Mutating an antibody Fv against a PLAT domain-containing protein

The target is a PLAT domain-containing protein found in metagenomes, or possibly one domain of it. Its sequence is: MKQEFIRGSRKRFETTITDLSGNAQNPDAGTCFVRLEKGGIYNPDSTPWHLCSAVGGTGEFGADIWLQNSLTLGDWVARFKWEIAGVPDYDSFEFVLKRKDQPWVNRGGPRL

The site combines strand residues Phe33, Lys81, Glu83 and Ile84 with loop residues, including the stretch from Gln25 to Thr31, Trp49, Leu51, Ala85 and Gly86.

The binder is an antibody Fv, with its heavy chain (HC) and light chain (LC) each numbered sequentially. It starts as: VH: EVQLQQSGPELVKPGASVKMSCKASGYTFTSYPMHWVKQKPGQGLEWIGYIYVEFDVIKYNEKFKGKATLTSDKSSSTAYMELSSLTSEDSAVYYCARLTGSFYWGQGTLVTVSA VL: DIVMTQSPATLSVTPGDRVSLSCRASQSIQNKLHWYRQKSHESPRLLIKYASTLDSGIPSRFSGSGSGSDFTLSINSVEPEDVGVYYCQNSAALPLTFGSGTKLEIK

This is the structural model for those sequences.
């Protein structure tokens, strides 16, 4: 099940950063970023990159992002990038962006 | 060979502004943050902020918001810092630095604020 | 802001001495601690990155240890060229912060 978010609200996007052994570890200062992407690799509709801050315990990083009403509805990806000891790494997850009053929009039909 | 080449010393009057440069060579300028650090004579080091071109992000130490303005020109691989409304407290050496992966420091730009 | 506290402020030693410089962070910074030496009228020079990794070209008499909030820079046999001010630096959070420095002098 993809997580669903409603336009016109501020939502926290977060990830847990781990080292190669699976232990939580903080990224190098000022190197963790997230942006929201829609569409394929060739034509992403994307937000600007947002610097992530610590949002919980060790390795828990994220940013609060305003989901403007101008954003296209449908399937999106939250993409995270960070560095540990100068080595880049990344994570991503999918979500669905909806209007407040369109609970049926993404059922079985083509997505725009 | 990586180099961070900073602009020459500045002698300026109180109330003026100064803009200094840091030209990076030997690595991909846009892929690493460029940091700026202040050191008053005989004193320690203070982080001013950074510019991270790849992500289009600029962050300032709260202490330097309104004092320092960071910009860059990626076509020339040059970072800039402008200091405004200068006072004697701004007299210092200012370094640019890359502080992740391999670390590099510029040679410093001396700013002297004198009436 | 993460406060970095260095001690001692000044250390006067004889060549050949083994010395240890202390750096304490006000909260855990894991291993995200760097050590620099600054000689008069020069830029800082990185010695140790990530608490214990010796930078390229730095003599093996330098070593770093510690994790979390307590860190040590050791010089196992001080040489006259080691005179300068040693700074530790937090790279775990913005703003980046430096210790006030330890001045190393030769008697």
């Amino acid at each position: 099940m993809k997580q669903e978010f409603i336009r016109g609200s501020r939502k926290r996007f977060e990830t847990t950063i781990t080292d190669l052994s699976g232990n939580a570890q903080n990224p190098d200062a000022g190197t963790c970023f997230v942006r929201l992407e829609k569409g394929g690799i060739y034509n992403p509709d994307s937000t600007p990159w947002h610097l992530c801050s610590a949002v919980g315990g060790t390795g828990e990083f994220g940013a609060d992002i305003w989901l403007q009403n101008s954003l296209t509805l449908g399937d999106w990806v939250a993409r995270f990038k960070w560095e540990i000891a100068g080595v880049p790494d990344y994570d991503s997850f999918e979500f669905v962006l909806k209007r407040k009053d369109q609970p049926w929009v993404n059922r079985g039909g083509p997505r725009l | 060979e990586v180099q961070l080449q900073q602009s020459g010393p500045e002698l300026v009057k109180p109330g003026a502004s100064v803009k200094m440069s840091c030209k990076a060579s030997g690595y991909t300028f846009t892929s690493y943050p460029m940091h700026w650090v202040k050191q008053k004579p005989g004193q320690g080091l203070e982080w001013i902020g950074y510019i991270y071109v790849e992500f289009d992000v600029i962050k300032y130490n709260e202490k330097f918001k309104g004092k320092a303005t960071l910009t860059s020109d990626k076509s020339s691989s040059t970072a800039y810092m402008e200091l405004s409304s200068l006072t004697s407290e701004d007299s210092a050496v200012y370094y640019c630095a890359r502080l992740t992966g391999s670390f590099y420091w510029g040679q410093g730009t001396l700013v002297t604020v004198s009436a | 802001d993460i406060v970095m506290t260095q001690s001692p402020a000044t250390l006067s030693v004889t060549p050949g001495d083994r010395v240890s410089l202390s750096c304490r962070a006000s909260q855990s910074i894991q291993n995200k601690l760097h050590w620099y030496r600054q000689k008069s009228h020069e830029s800082p020079r990185l010695l140790i990155k990530y608490a214990s990794t010796l930078d390229s070209g730095i003599p093996s008499r330098f070593s770093g240890s510690g994790s979390g909030s307590d860190f040590t820079l050791s010089i196992n046999s001080v040489e006259p060229e080691d005179v300068g001010v040693y700074y530790c630096q937090n790279s775990a959070a913005l703003p980046l912060t430096f210790g006030s420095g330890t001045k190393l002098e030769i008697k």

Each variant is built on the running best and compared with it. All structures and binding effects here are computed, and none has been tested by experiment.

1. The first variant carries HC Y50R, replacing a tyrosine that rests against target Gly30 and hydrogen-bonds to its backbone. It is predicted to bind far more weakly than the starting design and is dropped. No reliable binding arrangement emerges, so the new contacts are unknown. A flexible, charged arginine may be a poor substitute for a flat ring against this loop.

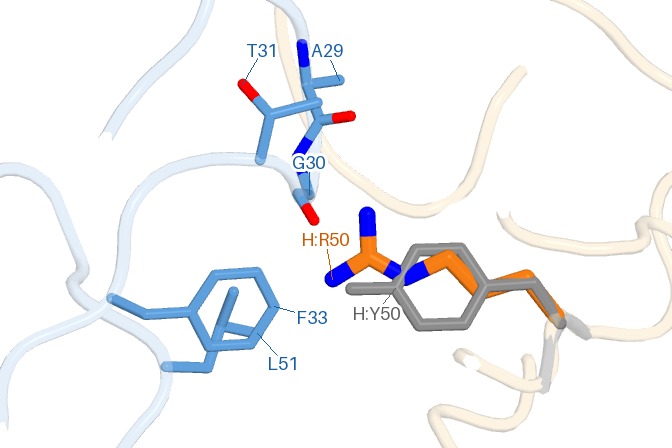
HC Y50R is overlaid on the earlier pose near target Gly30, Thr31 and Phe33, with the old side chain gray, the new one orange and target residues blue. The close-ups each come from a single predicted structure, whose polar contacts are dashed; the text follows the consensus of the predictions, so the two can differ.

2. HC Y52M + LC L94P changes a tyrosine that touches target Phe33 and hydrogen-bonds to Glu83, and a leucine lying against target Ala29 and Gly30. The pair ranks far lower and is discarded. Again the antibody cannot be placed with confidence. Either the lost ring or proline's backbone constraint could be responsible.

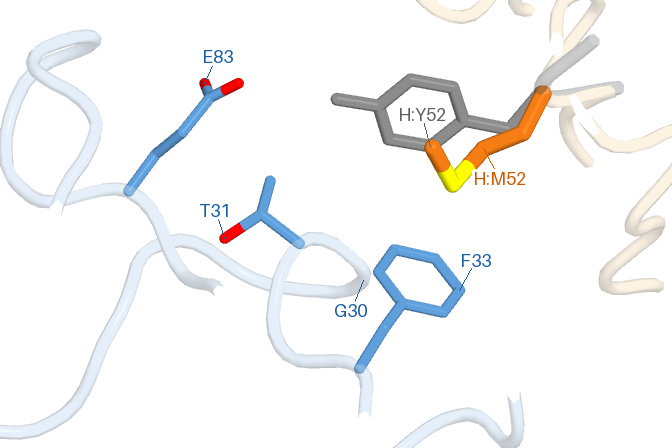
HC Y52M is overlaid on the earlier pose beside target Phe33 and Glu83.

3. In HC F55P + LC Q30G, the old phenylalanine contacts target Phe33, Trp49 and Lys81, while the glutamine touches target Asn26 and bonds to its backbone. The combination is predicted to be very damaging and is not kept. Proline misses Lys81, glycine makes no lasting contact, and the antibody shifts, costing LC Lys32 and Tyr50 some packing. The two effects cannot be separated.

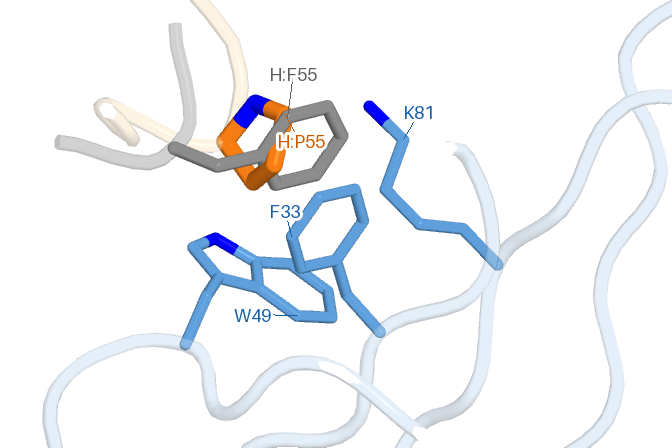
HC F55P is shown with target Phe33, Trp49 and Lys81.

4. LC S91N alters a CDR-L3 serine whose backbone hydrogen-bonds to that of target Ala29. Predicted to bind more tightly, this variant becomes the running best. The backbone bond persists, and LC Tyr50 gains a hydrogen bond to the backbone of target Gly86. Asparagine may therefore help indirectly, by positioning its neighbors.

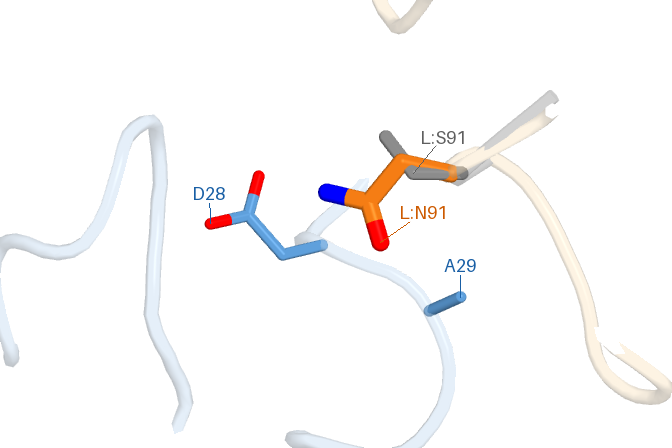
LC S91N is shown beside target Asp28 and Ala29.

5. Next door, LC A92N replaces an alanine that only grazes target Pro27 and Ala29. It ranks higher and is carried forward. The asparagine packs against target Asn26 and hydrogen-bonds to it, while LC Gln30 touches target Gln25 and regains its bond to the Asn26 backbone. Amides pair well as donor and acceptor, and these gains seem to outweigh a lost salt bridge between LC Lys32 and target Asp28.

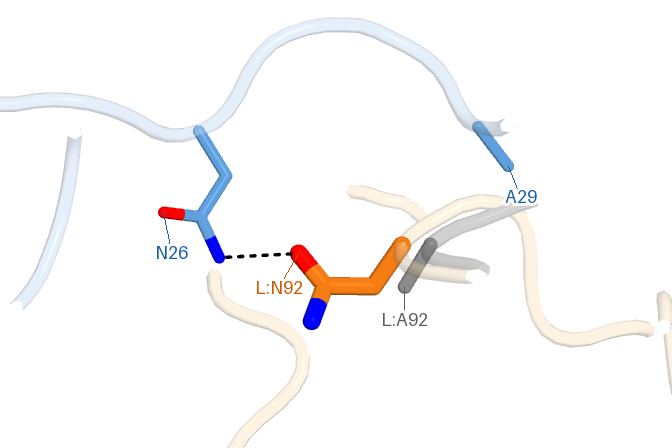
LC A92N appears with target Asn26 and Ala29.

6. HC T100S removes a methyl group from a CDR-H3 threonine that hydrogen-bonds to target Glu83. The mutation is predicted to be tolerated, with no gain, so threonine stays. Serine holds no steady contact, and LC Asn92 loses its packing on target Asn26, suggesting that neither interaction contributes much.

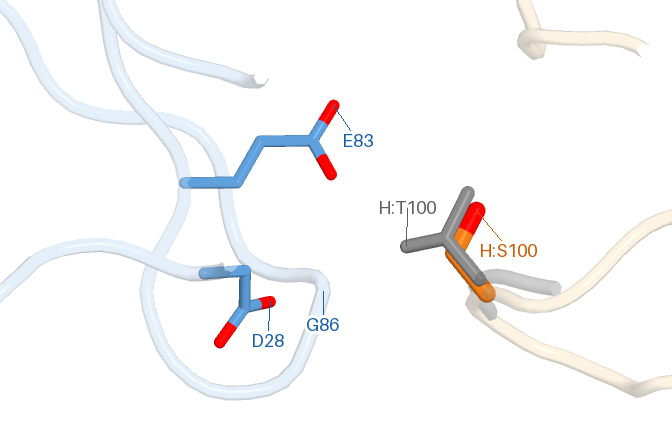
HC T100S is shown with target Asp28, Glu83 and Gly86.

7. HC F55P + LC N91S replaces the ring against target Phe33, Trp49 and Lys81, and returns the residue bonded to target Ala29 to serine. Binding is predicted to be much weaker, and the running best stands. Both positions keep their partners, although LC Asn92 stops packing on target Asn26. Undoing the earlier gain probably costs something, and proline may add to that cost.

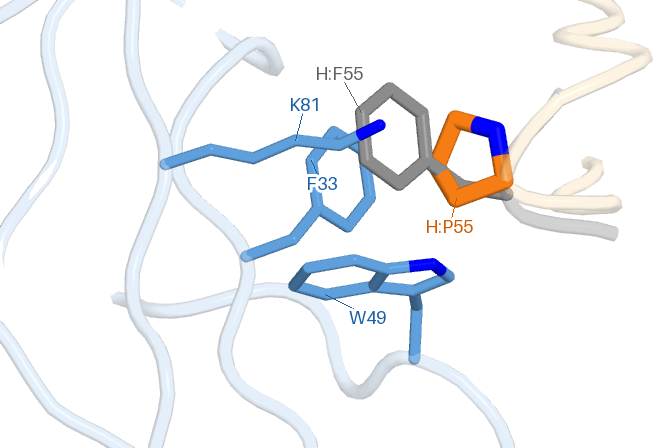
HC F55P appears beside target Phe33, Trp49 and Lys81.

8. LC N92R exchanges the asparagine that touches and hydrogen-bonds to target Asn26. This variant ranks far lower and is set aside. Arginine merely brushes target Asn26, Pro27 and Ala29, and LC Gln30 and Lys32 each lose some packing on that loop. It is probably too long to reproduce the close polar pairing.

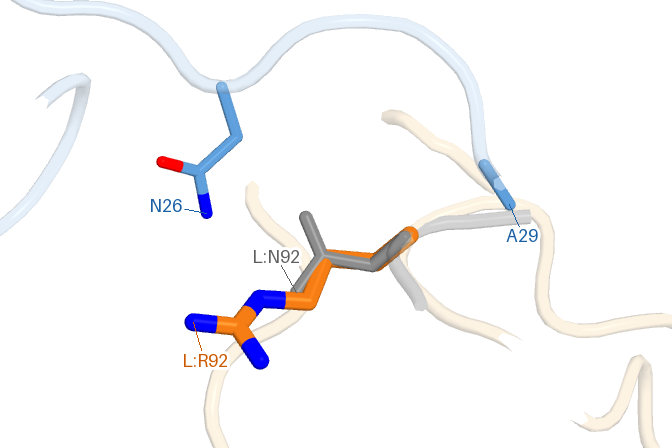
LC N92R is shown with target Asn26 and Ala29.

9. HC Y52W + HC V57F enlarges two CDR-H2 residues that both lean on target Phe33. The pair is predicted to be advantageous and joins the running best. Both retain Phe33, while tryptophan adds target Thr31 and phenylalanine adds target Leu51; LC Asn92 loses its packing on target Asn26. Broader coverage of this largely nonpolar patch is a likely reason, though neither mutation can take sole credit.

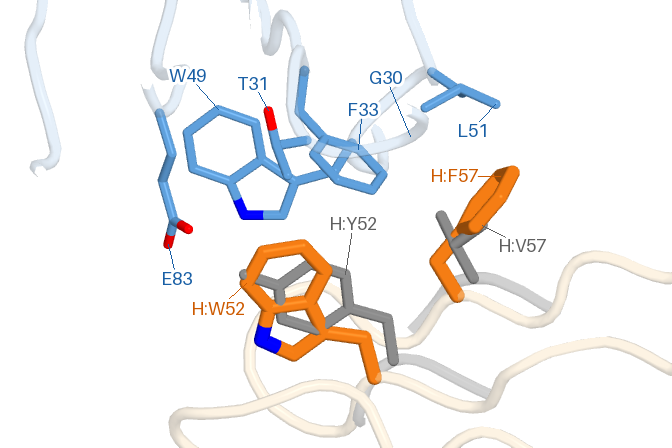
HC Y52W + HC V57F is shown with target Thr31, Phe33, Trp49 and Leu51.

10. HC F55Y + LC N91V adds a hydroxyl to the ring contacting target Phe33, Trp49 and Lys81, and replaces the asparagine whose backbone bonds to target Ala29. The variant is predicted to bind much more weakly and is dropped. Tyrosine hydrogen-bonds to Lys81 but leaves Phe33, while valine keeps the backbone bond. The cost could come from the lost ring contact or the lost amide.

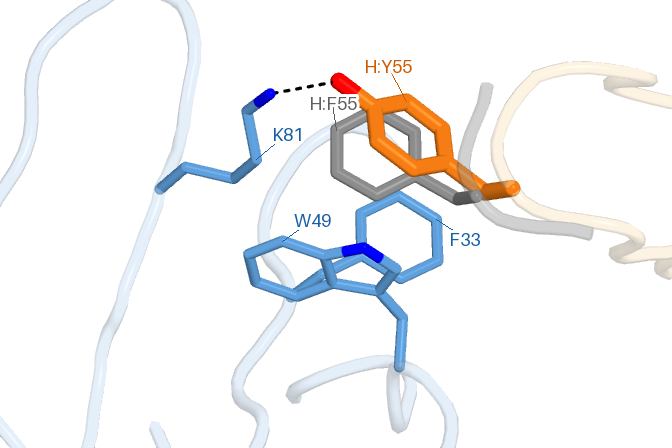
HC F55Y is shown with target Phe33, Trp49 and Lys81.

11. LC N91L changes only that asparagine, the backbone partner of target Ala29. It is predicted to be highly damaging, so asparagine remains. The backbone bond survives, but LC Tyr50 loses its bond to target Gly86, and HC Lys59 leaves target Leu51. Leucine is close to asparagine in size, which suggests that polarity here helps organize the surrounding interface.

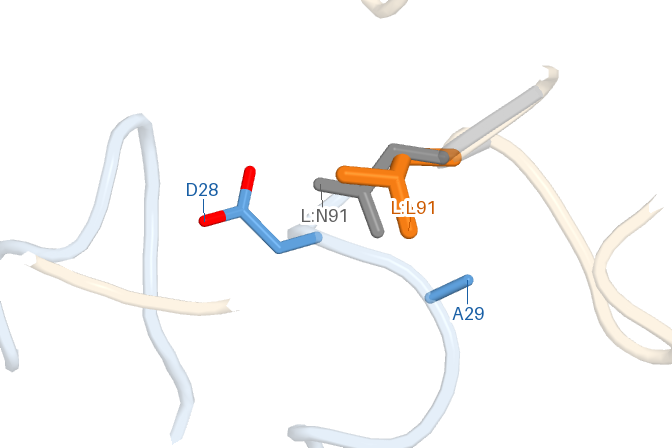
LC N91L appears beside target Asp28 and Ala29.

12. HC F55Q + LC Y50H replaces the phenylalanine against target Phe33, Trp49 and Lys81, and a tyrosine that packs on target Asp28 and Ala85 while hydrogen-bonding to Asp28 and Gly86. Together they rank far lower and are not adopted. Glutamine keeps Phe33 and bonds to Lys81 but loses Trp49; histidine retains only Ala85. Reduced packing at either position could explain the result.

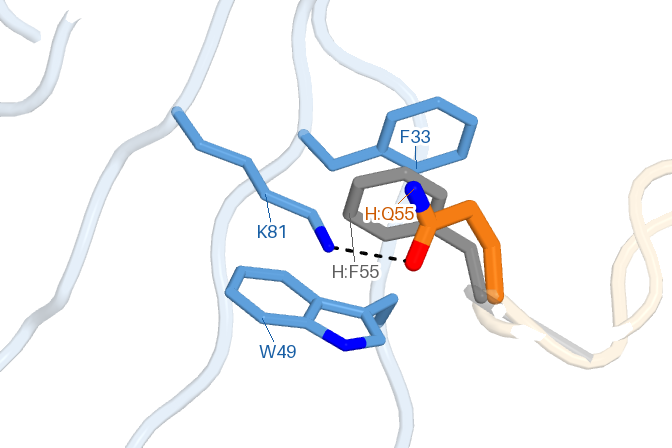
HC F55Q is shown with target Phe33, Trp49 and Lys81.

13. HC F57I swaps out the ring spanning target Phe33 and Leu51. The variant is predicted to bind more weakly, and phenylalanine is kept. Like the original valine, isoleucine reaches only Phe33, supporting the idea that the extension to Leu51 matters.

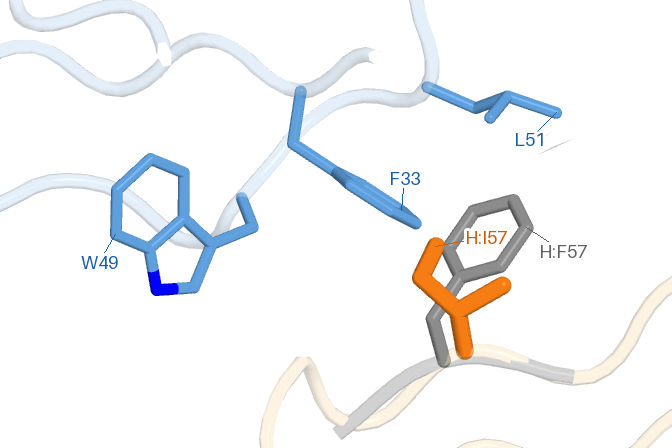
HC F57I appears with target Phe33, Trp49 and Leu51.

14. LC L94M puts methionine in place of the leucine against target Ala29 and Gly30. It ranks about level, leaving the running best unchanged. Methionine touches the same two residues, so another nonpolar side chain of similar size apparently serves equally well.

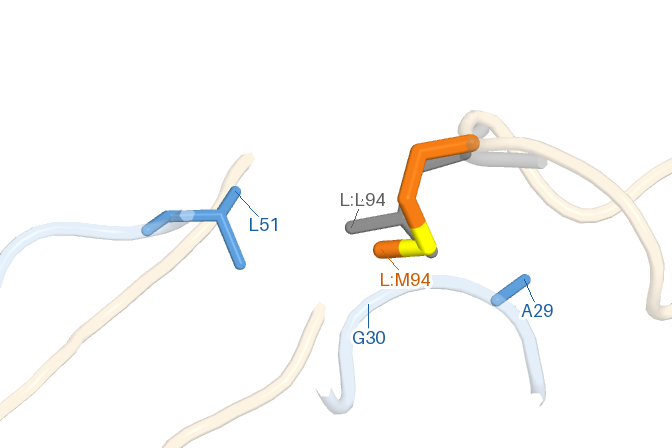
LC L94M is shown with target Ala29, Gly30 and Leu51.

15. LC Y50F + LC A93G trims the tyrosine contacting target Asp28, Ala85 and Gly86, and an alanine that scarcely meets target Ala29. Predicted binding hardly changes, and the pair is not retained. Phenylalanine keeps the packing without either hydrogen bond, glycine stays marginal, and HC Lys59 loses target Leu51. The hydroxyl looks dispensable, so the Gly86 bond is unlikely to explain the preference for LC Asn91 by itself.

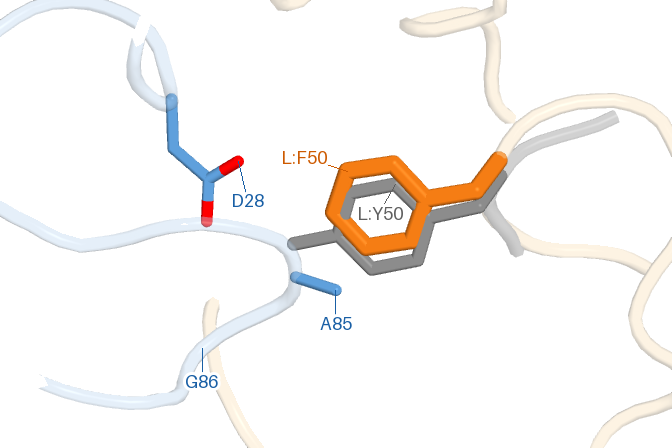
LC Y50F is shown with target Asp28, Ala85 and Gly86.

16. HC F55Y + LC L94V revisits the ring against target Phe33, Trp49 and Lys81, and shortens the leucine on target Ala29 and Gly30. The pair is predicted to be tolerated but does not displace the running best. Tyrosine keeps all three partners, valine loses Gly30, and HC Trp52 gains target Glu83. This makes LC N91V the likelier cause of the loss in variant 10.

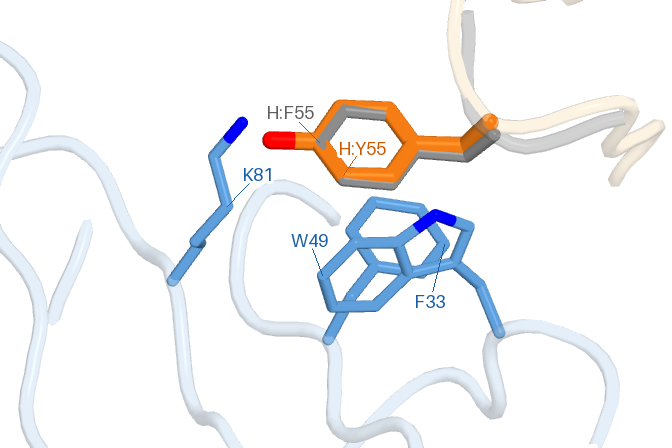
HC F55Y appears beside target Phe33, Trp49 and Lys81.

17. LC Y50W + LC N92D changes the tyrosine at target Asp28, Ala85 and Gly86, and the asparagine bonded to target Asn26. The variant ranks about the same and is not carried forward. Tryptophan packs on Asp28 and Ala85 without hydrogen bonds. Aspartate preserves the Asn26 bond, probably because it shares asparagine's length and shape.

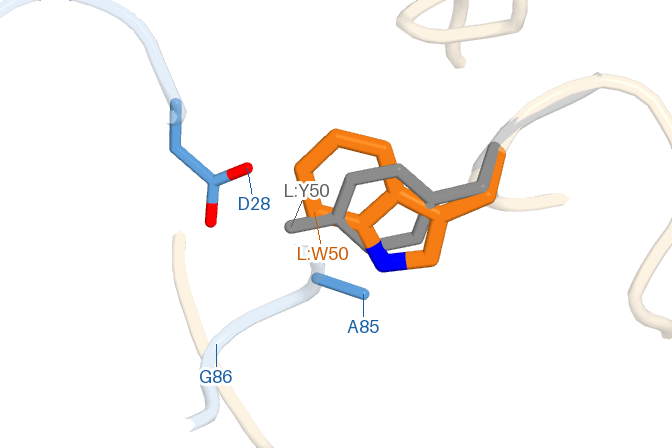
LC Y50W is shown with target Asp28, Ala85 and Gly86.

18. LC Y50N removes the aromatic side chain that packs on target Asp28 and Ala85 and bonds to Asp28 and Gly86. Predicted binding is about the same, and tyrosine stays. Asparagine touches only Ala85, so even the ring seems optional. That points toward HC F55Q as the trouble in variant 12, although histidine is never tried alone.

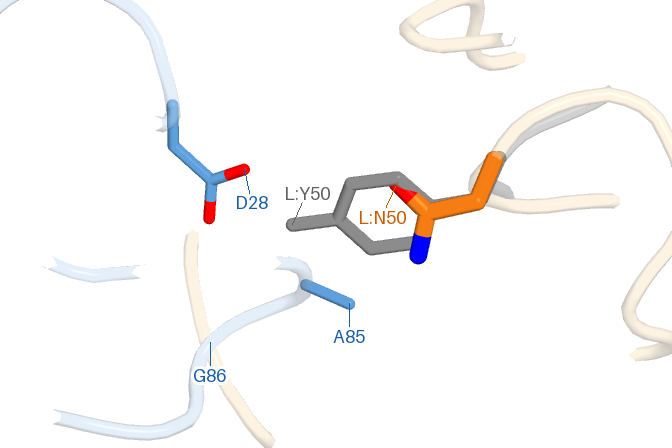
LC Y50N appears with target Asp28, Ala85 and Gly86.

The overall best is variant 9, which carries HC Y52W + HC V57F + LC S91N + LC A92N. Its interface is modeled with confidence, and it is predicted to bind far more tightly than the start. Its sequence is: VH: EVQLQQSGPELVKPGASVKMSCKASGYTFTSYPMHWVKQKPGQGLEWIGYIWVEFDFIKYNEKFKGKATLTSDKSSSTAYMELSSLTSEDSAVYYCARLTGSFYWGQGTLVTVSA VL: DIVMTQSPATLSVTPGDRVSLSCRASQSIQNKLHWYRQKSHESPRLLIKYASTLDSGIPSRFSGSGSGSDFTLSINSVEPEDVGVYYCQNNNALPLTFGSGTKLEIK

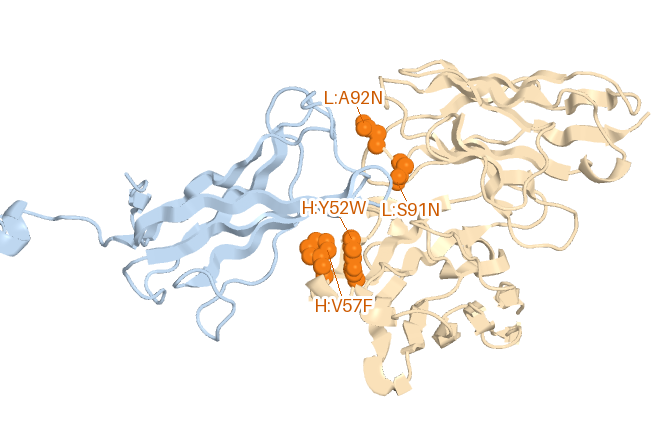
The final complex shows the target in pale blue and the binder in pale orange, with mutated side chains as orange spheres.

On the target patch around Phe33, Trp49 and Leu51, the predictions favor large aromatics from CDR-H2: HC Trp52 together with Phe57, and phenylalanine or tyrosine at HC 55. HC Tyr50 is worth keeping against target Gly30, though arginine is the only alternative tried.

Along the target loop from Asn26 to Ala29, they favor short polar residues. Asparagine does best at LC 91, for reasons the contacts do not fully explain, and asparagine or aspartate at LC 92 supplies a hydrogen bond to target Asn26. LC 50 is permissive despite its many contacts, and LC 94 appears to accept leucine, methionine or valine.

The predictions argue against arginine at HC 50 or LC 92, branched nonpolar residues at LC 91, and a smaller aliphatic residue at HC 57. Removing the aromatic ring at HC 55 or placing proline at LC 94 also looks risky, though that evidence comes only from paired mutations.